# Minibinder variants against a bacterial glutamine amidotransferase type-2 domain-containing protein

Target sequence: MSDWIGHECGIAAVRLLKPLGYYVEKYGTPMYAVNKLSLLMEKQHNRGQDGAGAAAIKLDMPPGEPYIFRTRSADKNPIMQVRNRMVKSFSDARGKHPEKYQDAEWVKHNVLFAGELLLGHLRY

Starting minibinder: DDLSNAIFKVSATLKSGARIILGLDKDKKVSLRIIDKDGNEVNVDFAFMVDEDNLSIEELKKRLKELIKDLKEFLDGQ

Folding the sequences together gives this model.
Amino acid sequence: MSDWIGHECGIAAVRLLKPLGYYVEKYGTPMYAVNKLSLLMEKQHNRGQDGAGAAAIKLDMPPGEPYIFRTRSADKNPIMQVRNRMVKSFSDARGKHPEKYQDAEWVKHNVLFAGELLLGHLRY
Amino acid sequence: DDLSNAIFKVSATLKSGARIILGLDKDKKVSLRIIDKDGNEVNVDFAFMVDEDNLSIEELKKRLKELIKDLKEFLDGQ
Repeated sequence: MSDWIGHECGIAAVRLLKPLGYYVEKYGTPMYAVNKLSLLMEKQHNRGQDGAGAAAIKLDMPPGEPYIFRTRSADKNPIMQVRNRMVKSFSDARGKHPEKYQDAEWVKHNVLFAGELLLGHLRY
Repeated sequence: DDLSNAIFKVSATLKSGARIILGLDKDKKVSLRIIDKDGNEVNVDFAFMVDEDNLSIEELKKRLKELIKDLKEFLDGQ
């Protein structure tokens, strides 16, 4: 069993204190946390040579609803691959449901990587 | 270090044996440290988005108690 938390790994974390709607209004995007997490992970790119993972945690979801969504890559450019998968969840939803995408609560419930706590893990 | 200036700390021990530590200082700055099972510090970049909402120290303590539980649940689920 590998210890995915050790001195040869890196952790990035973003905790939003406001609802996604606040960030849509202030910054023009529901992806603020994903963009911030991506920057934090890139600062540690030398630690992600063997792989990277990310997760979004949706806070205050009704009981029984899915609230943790994960992706990981052990391929070439794993940080970029993880970032691209997170971004794709937003762009796919925007393309398929452009009017609903304007509603930040709809985005939180329907876009996989829309959440208030985002985590990134980098392996060396 | 930010933890040396903390007025409030919470910690949790993960199934792996690692410890996560959240600290809050008097200037409302939040820090996150992770110590692996062997005592070595894991590299962490953390953004706690306060955004000038003027949360009180007591409200921040409450949110850190919730955050440590969320971090433990996620990190133990790996």

All structures and outcomes here were computed by structure prediction, and none was measured in an assay.

## 1. L14M and F48M

The first variant combined L14M and F48M, and its predicted affinity matched that of the starting design, which remained the baseline. Binder Met14 reached target Ile5 more fully than leucine had, while Met48, on the binder's fourth strand, kept the phenylalanine's contacts with target Arg15 and Leu17. Binder Asp51 lost its hydrogen bond to target Tyr23. An aromatic ring appeared dispensable at position 48 in this setting.

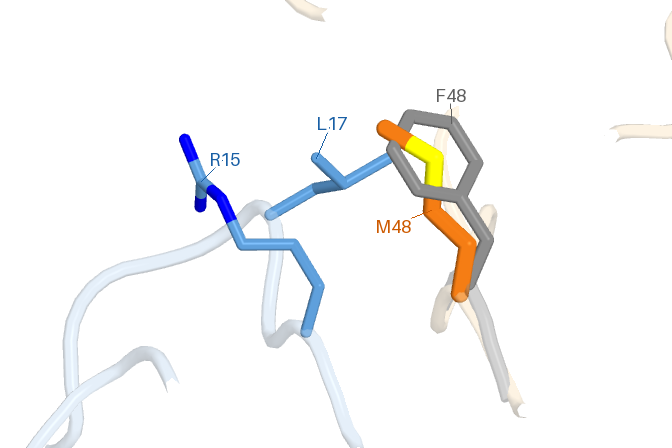
F48M beside target Arg15 and Leu17, with the old side chain in gray, the new one in orange and target residues in blue. Only one of the repeated predictions is pictured each time, with dashes for its possible hydrogen bonds; the description keeps to bonds found in a majority of the models.

## 2. F46L

F46L decreased predicted affinity and was dropped. On the fourth strand, both phenylalanine and leucine rested against target Ala13, so the contacts did not explain the loss. The broader ring may have covered this small, nonpolar residue more completely.

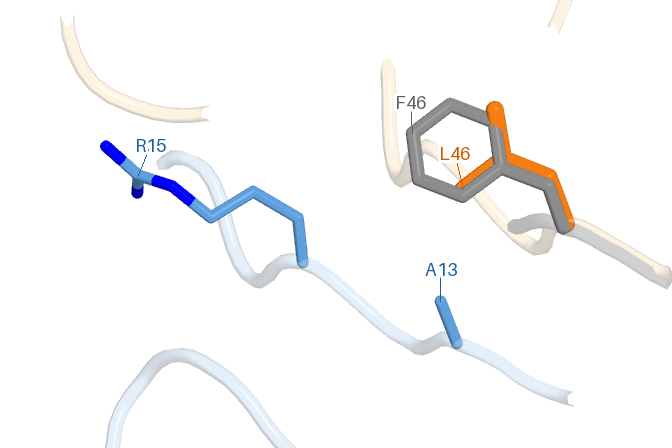
F46L with target Ala13 and Arg15.

## 3. D45S

With D45S, predicted affinity increased, and the variant became the baseline. Binder Ser45 kept the backbone hydrogen bonds that paired the fourth strand with target Ile11 and Ala13, along with a contact with Leu40 and a hydrogen bond to Gln44. It gave up the aspartate's salt bridge to target Lys43. Burying a carboxylate beside a leucine may have cost more than that bridge returned, whereas a small, neutral hydroxyl is easier to accommodate.

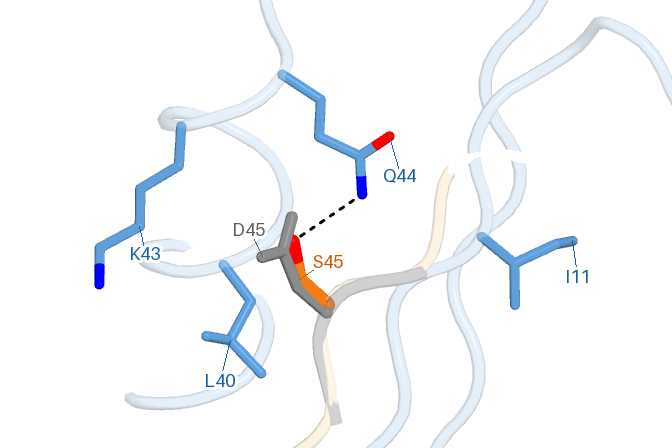
D45S among target Ile11, Leu40, Lys43 and Gln44.

## 4. V44A and M49L

Pairing V44A with M49L caused a large decrease in predicted affinity, and the baseline was retained. Binder position 44 only grazed target Ile11 and Gln44 with either side chain. Further along the strand, Leu49 kept the backbone bond to target Arg15 and the contacts with Leu16 and Tyr32, but leaned on Val14 in place of Arg15. Binder Asp51 lost its hydrogen bond to target Tyr23. These modest changes did not readily account for so large a drop, and neither mutation could be blamed alone.

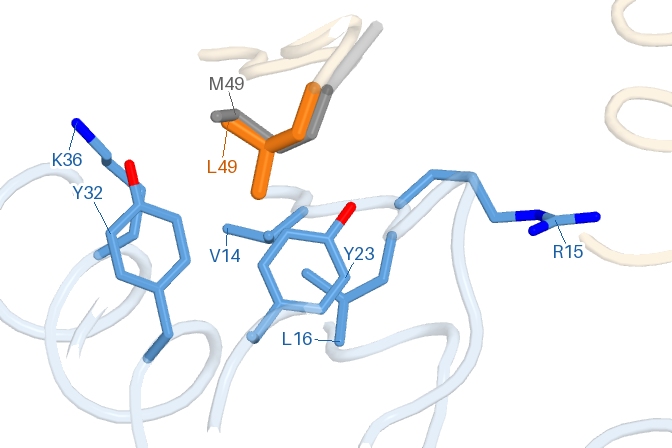
M49L with target Val14, Arg15, Leu16, Tyr23, Tyr32 and Lys36.

## 5. R19K, V44A and D70Y

Predicted affinity increased when R19K, V44A and D70Y were introduced together, and all three were carried forward. Binder position 19 had no stable target contact before or after, and position 44 remained peripheral. On the binder helix, Asp70 had scarcely reached the target, whereas Tyr70 lay against target Ile57, Leu59, Tyr67 and Leu117, a hydrophobic patch chemically better suited to a ring than to a charge.

The pose also shifted, sliding the strand pairing by about two residues. Binder Asn43 exchanged its bonds to target Ile11 and Gln44 for bonds to His7 and Glu8, and binder Leu32 replaced Ile34 against target Ile11. The gain could not be assigned to one mutation.

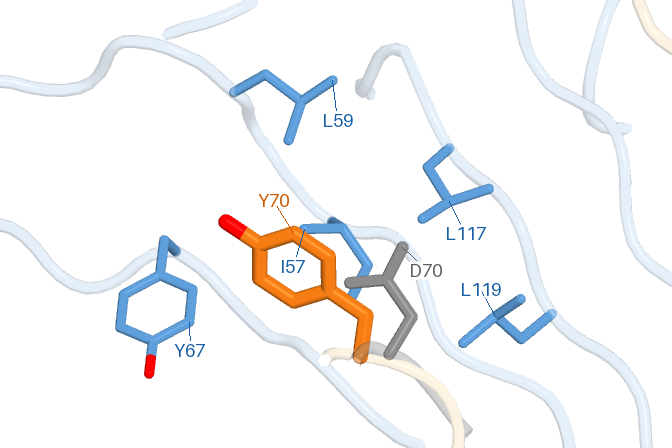
D70Y with target Ile57, Leu59, Tyr67, Leu117 and Leu119, with the old binder superimposed on the new pose.

## 6. M49L and R63I

M49L and R63I together increased predicted affinity, giving a new baseline. Binder Leu49 preserved the backbone bonds to target Ala13 and Arg15 and the contact with Lys36, while trading Tyr32 for Val14. On the helix, Ile63 still touched target Leu17 but removed a positive charge that had sat close to target Arg15.

Relief of that repulsion was a plausible cause, although it was not isolated. M49L had also appeared in the unfavorable variant 4, so its effect may have depended on the pose or the accompanying mutation.

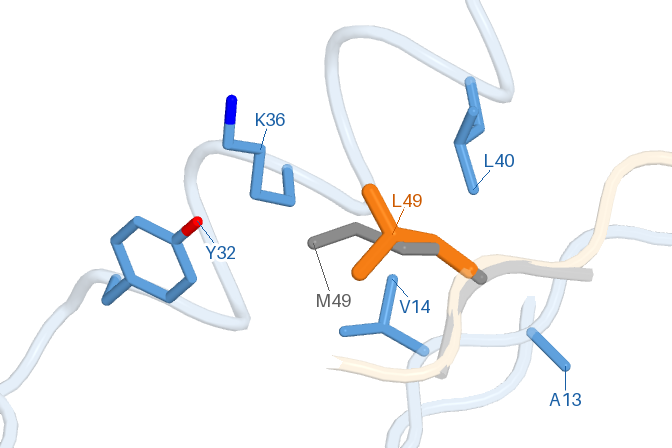
M49L with target Ala13, Val14, Tyr32, Lys36 and Leu40.

## 7. A47K and E52A

A47K with E52A left predicted affinity essentially unchanged, and neither was kept. Binder Lys47 retained the backbone bonds to target Ile11 and Ala13 and the contact with Leu40, and extended to Gln44. In the loop after the strand, Ala52 largely lost the glutamate's contact with target Leu17. Either both changes mattered little or they offset each other.

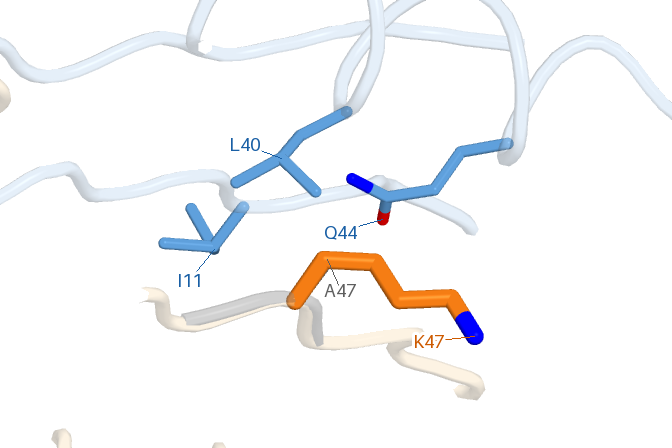
A47K near target Ile11, Leu40 and Gln44.

## 8. F48D, L49N and E73H

The combination of F48D, L49N and E73H sharply decreased predicted affinity and was discarded. Binder Asp48 lost the phenylalanine's contact with target Ala13. Asn49 lost both the backbone pairing with target Ala13 and Arg15 and the packing against Val14 and Lys36. On the helix, His73 touched target Arg70 but no longer engaged Tyr67 or Ile68.

The pose shifted, and binder Asn43 lost its backbone bond to target His7. Replacing adjacent hydrophobic residues with polar ones that favor strands less probably undermined the pairing, though His73 may have contributed.

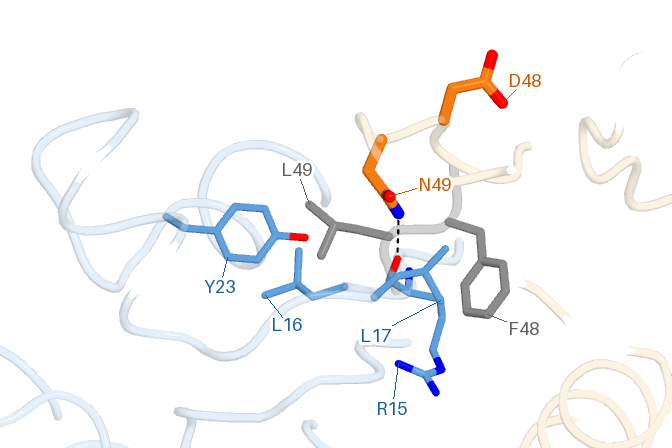
L49N and F48D with target Arg15, Leu16, Leu17 and Tyr23, with the old binder superimposed on the new pose.

## 9. G77N

G77N had no appreciable effect on predicted affinity and was not adopted. At the end of the binder helix, asparagine made a contact with target Arg70, which glycine had only skimmed, while binder Glu73 lost its backbone hydrogen bond to the same residue. The variant seemed to exchange one peripheral interaction for another.

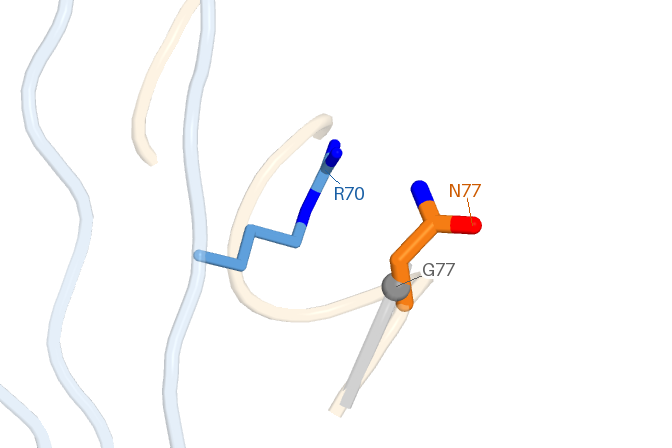
G77N next to target Arg70.

## 10. E66S and F74Y

Predicted affinity held steady with E66S and F74Y, so the baseline stood. Binder Ser66 gave up the glutamate's salt bridge to target Arg15. Phe74 had occupied a site formed by target Gly53, Ala54, Ala55, Leu119, Gly120 and His121; tyrosine stayed there and added hydrogen bonds to His121 and the backbone of Gly53 and Ala54. These bonds may have compensated for the lost bridge, or merely repaid the cost of burying a hydroxyl.

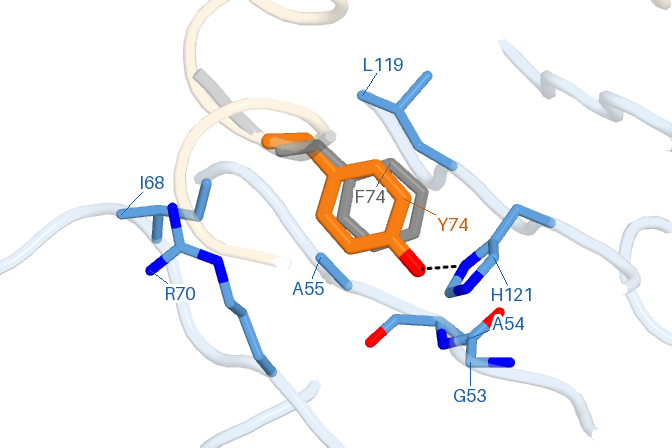
F74Y among target Gly53, Ala54, Ala55, Ile68, Arg70, Leu119 and His121.

## 11. A44V

The reversion A44V left predicted affinity about the same and was not kept. Valine touched target Cys9 more fully than alanine did, and binder Leu71 moved from target Leu119 to Ile11. In this pose, position 44 appeared to accept either small hydrophobic residue.

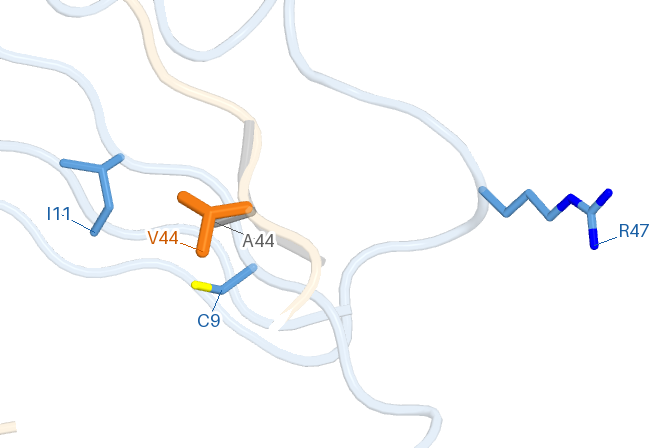
A44V with target Cys9, Ile11 and Arg47.

## 12. A47S

A47S was likewise neutral for predicted affinity, and alanine was retained. Binder Ser47 reproduced the backbone bonds to target Ile11 and Ala13 and the contact with Leu40. Together with the lysine in variant 7, this suggested that the position contributed mainly through its backbone.

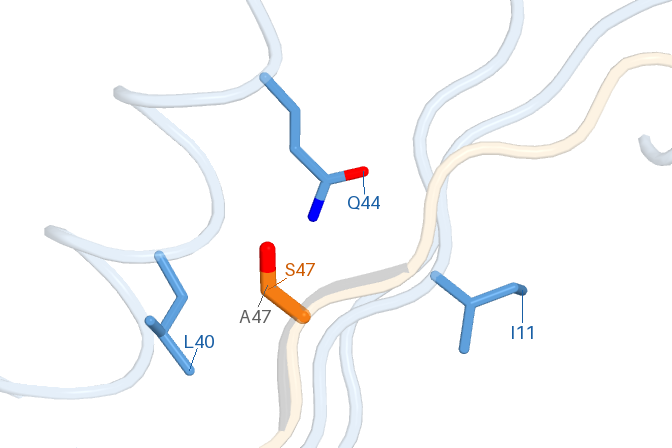
A47S near target Ile11, Leu40 and Gln44.

## 13. F48W, V50L and L67I

F48W, V50L and L67I produced no clear change in predicted affinity and were set aside. Binder Trp48 contacted target Ala13 as phenylalanine had, Leu50 added target Arg15 to the existing Leu17 contact, and helix position 67 remained marginal. Elsewhere, binder Asp51 lost its backbone bond to target Arg15, and Ile63 lost contact with Leu17. The larger strand residues seemed to redistribute contacts without a net benefit.

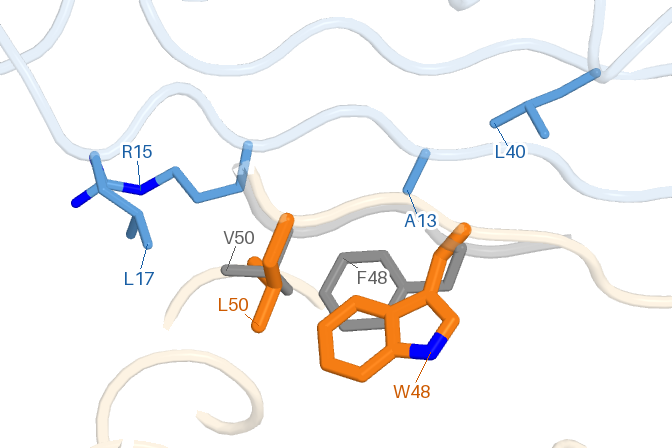
F48W and V50L with target Ala13, Arg15, Leu17 and Leu40.

## 14. E73K and L75M

With E73K and L75M, predicted affinity stayed level, and the baseline was unchanged. Binder Lys73 lost the hydrogen bond to target Tyr67 and the contact with Ile68, but still lay against Tyr67 and kept the backbone bond to Arg70. Met75 remained on target Ile11 and exchanged His121 for Trp4. Tolerance of the charge reversal suggested that position 73 did not require an acid.

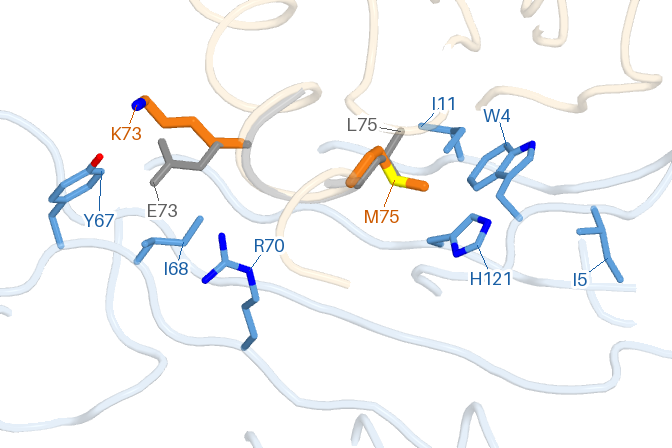
E73K and L75M with target Trp4, Ile5, Ile11, Tyr67, Ile68, Arg70 and His121.

## 15. D51S

D51S neither increased nor decreased predicted affinity appreciably and was not carried forward. In the binder loop, serine preserved the aspartate's interactions with target Arg15, Leu16 and Tyr23 and added hydrogen bonds to the backbone of Arg15 and Leu17. Binder Glu52 also gained contacts with target Lys18 and Tyr23. Such polar interactions may have added little because they competed with water.

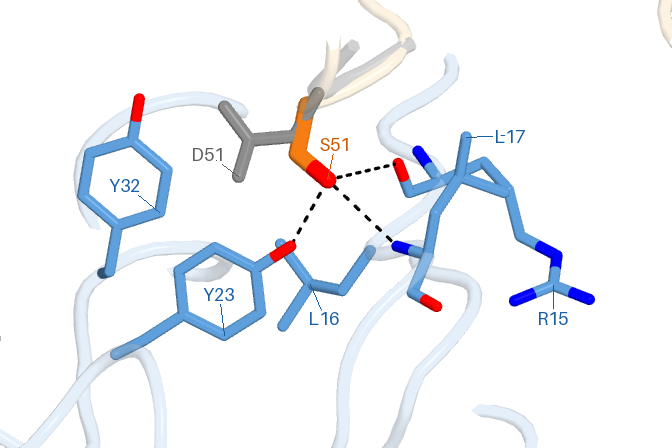
D51S with target Arg15, Leu16, Leu17, Tyr23 and Tyr32.

## 16. V50P, E66Q and L67Y

A steep decrease in predicted affinity followed V50P, E66Q and L67Y, and the variant was rejected. Binder Pro50 largely lost the valine's contact with target Leu17, from which binder Ile63 also separated. Gln66 replaced the salt bridge to target Arg15 with a hydrogen bond and touched Leu59, while binder Tyr67 gained contacts with target Ala13 and Leu117.

Because variant 10 had tolerated losing that bridge, likelier causes were proline distorting the strand or tyrosine crowding the interface. Neither was tested alone.

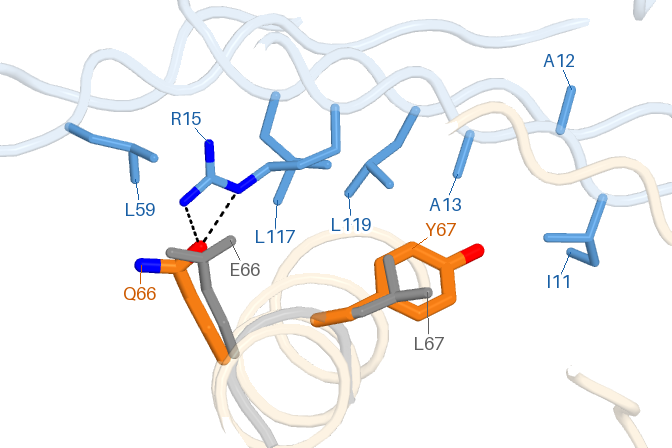
L67Y and E66Q with target Ile11, Ala12, Ala13, Arg15, Leu59, Leu117 and Leu119.

## 17. I34V, Y70G and Q78N

I34V, Y70G and Q78N left predicted affinity roughly where it was and were not adopted. Binder Val34 gained a contact with target Ile5, and the terminal Asn78 lost a backbone bond to target Arg72. Gly70 gave up the tyrosine's packing against target Ile57, Leu59, Tyr67 and Leu117. The contacts did not explain why this loss was tolerated, and the result cautioned against crediting the ring alone for the gain in variant 5.

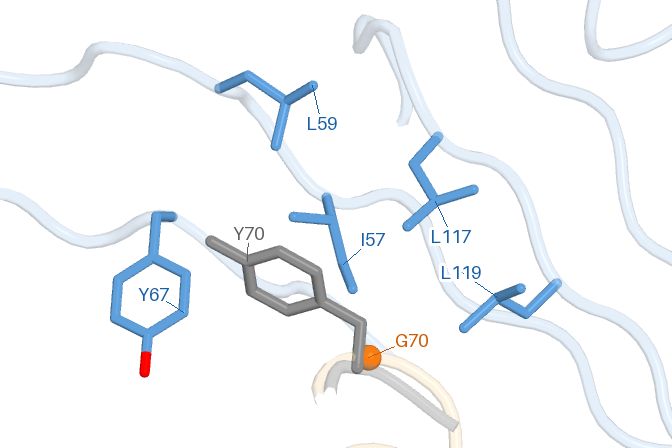
Y70G with target Ile57, Leu59, Tyr67, Leu117 and Leu119.

## Final design and target preferences

Variant 6 was the best design overall. It carried R19K, V44A, D45S, M49L, R63I and D70Y, with a confidently modelled interface and a large increase in predicted affinity over the start.

Final sequence: DDLSNAIFKVSATLKSGAKIILGLDKDKKVSLRIIDKDGNEVNASFAFLVDEDNLSIEELKKILKELIKYLKEFLDGQ

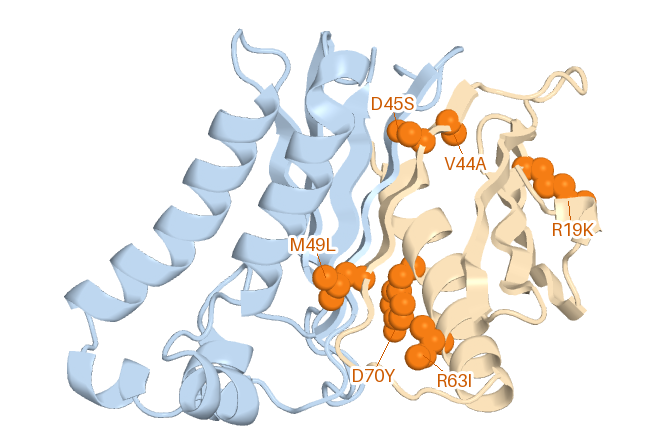
The final complex, with the target in pale blue, the binder in pale orange and side chains differing from the start as orange spheres.

The predictions favored a binder strand paired along target His7 to Arg15 through the backbone of binder positions 43, 45, 47 and 49, followed by a small polar residue at 51 beside target Tyr23. Small, neutral serine was preferred to aspartate at 45, and phenylalanine to leucine at 46, although both comparisons preceded the pose shift. The better designs kept hydrophobic residues at 48 to 50, while 44 and 47 accepted the alternatives tried.

On the binder helix, the best design placed a hydrophobic residue at 63 beside target Leu17 and an aromatic ring at 74 between target Ala55, Leu119 and His121. Tyrosine at 70 covered a hydrophobic patch but did not appear essential. On the evidence of combined mutations, the features to avoid were a positive charge near target Arg15, polar residues at binder positions 48 and 49, and proline at 50 or a bulky ring at 67. Extra hydrogen bonds alone did not reliably increase predicted affinity.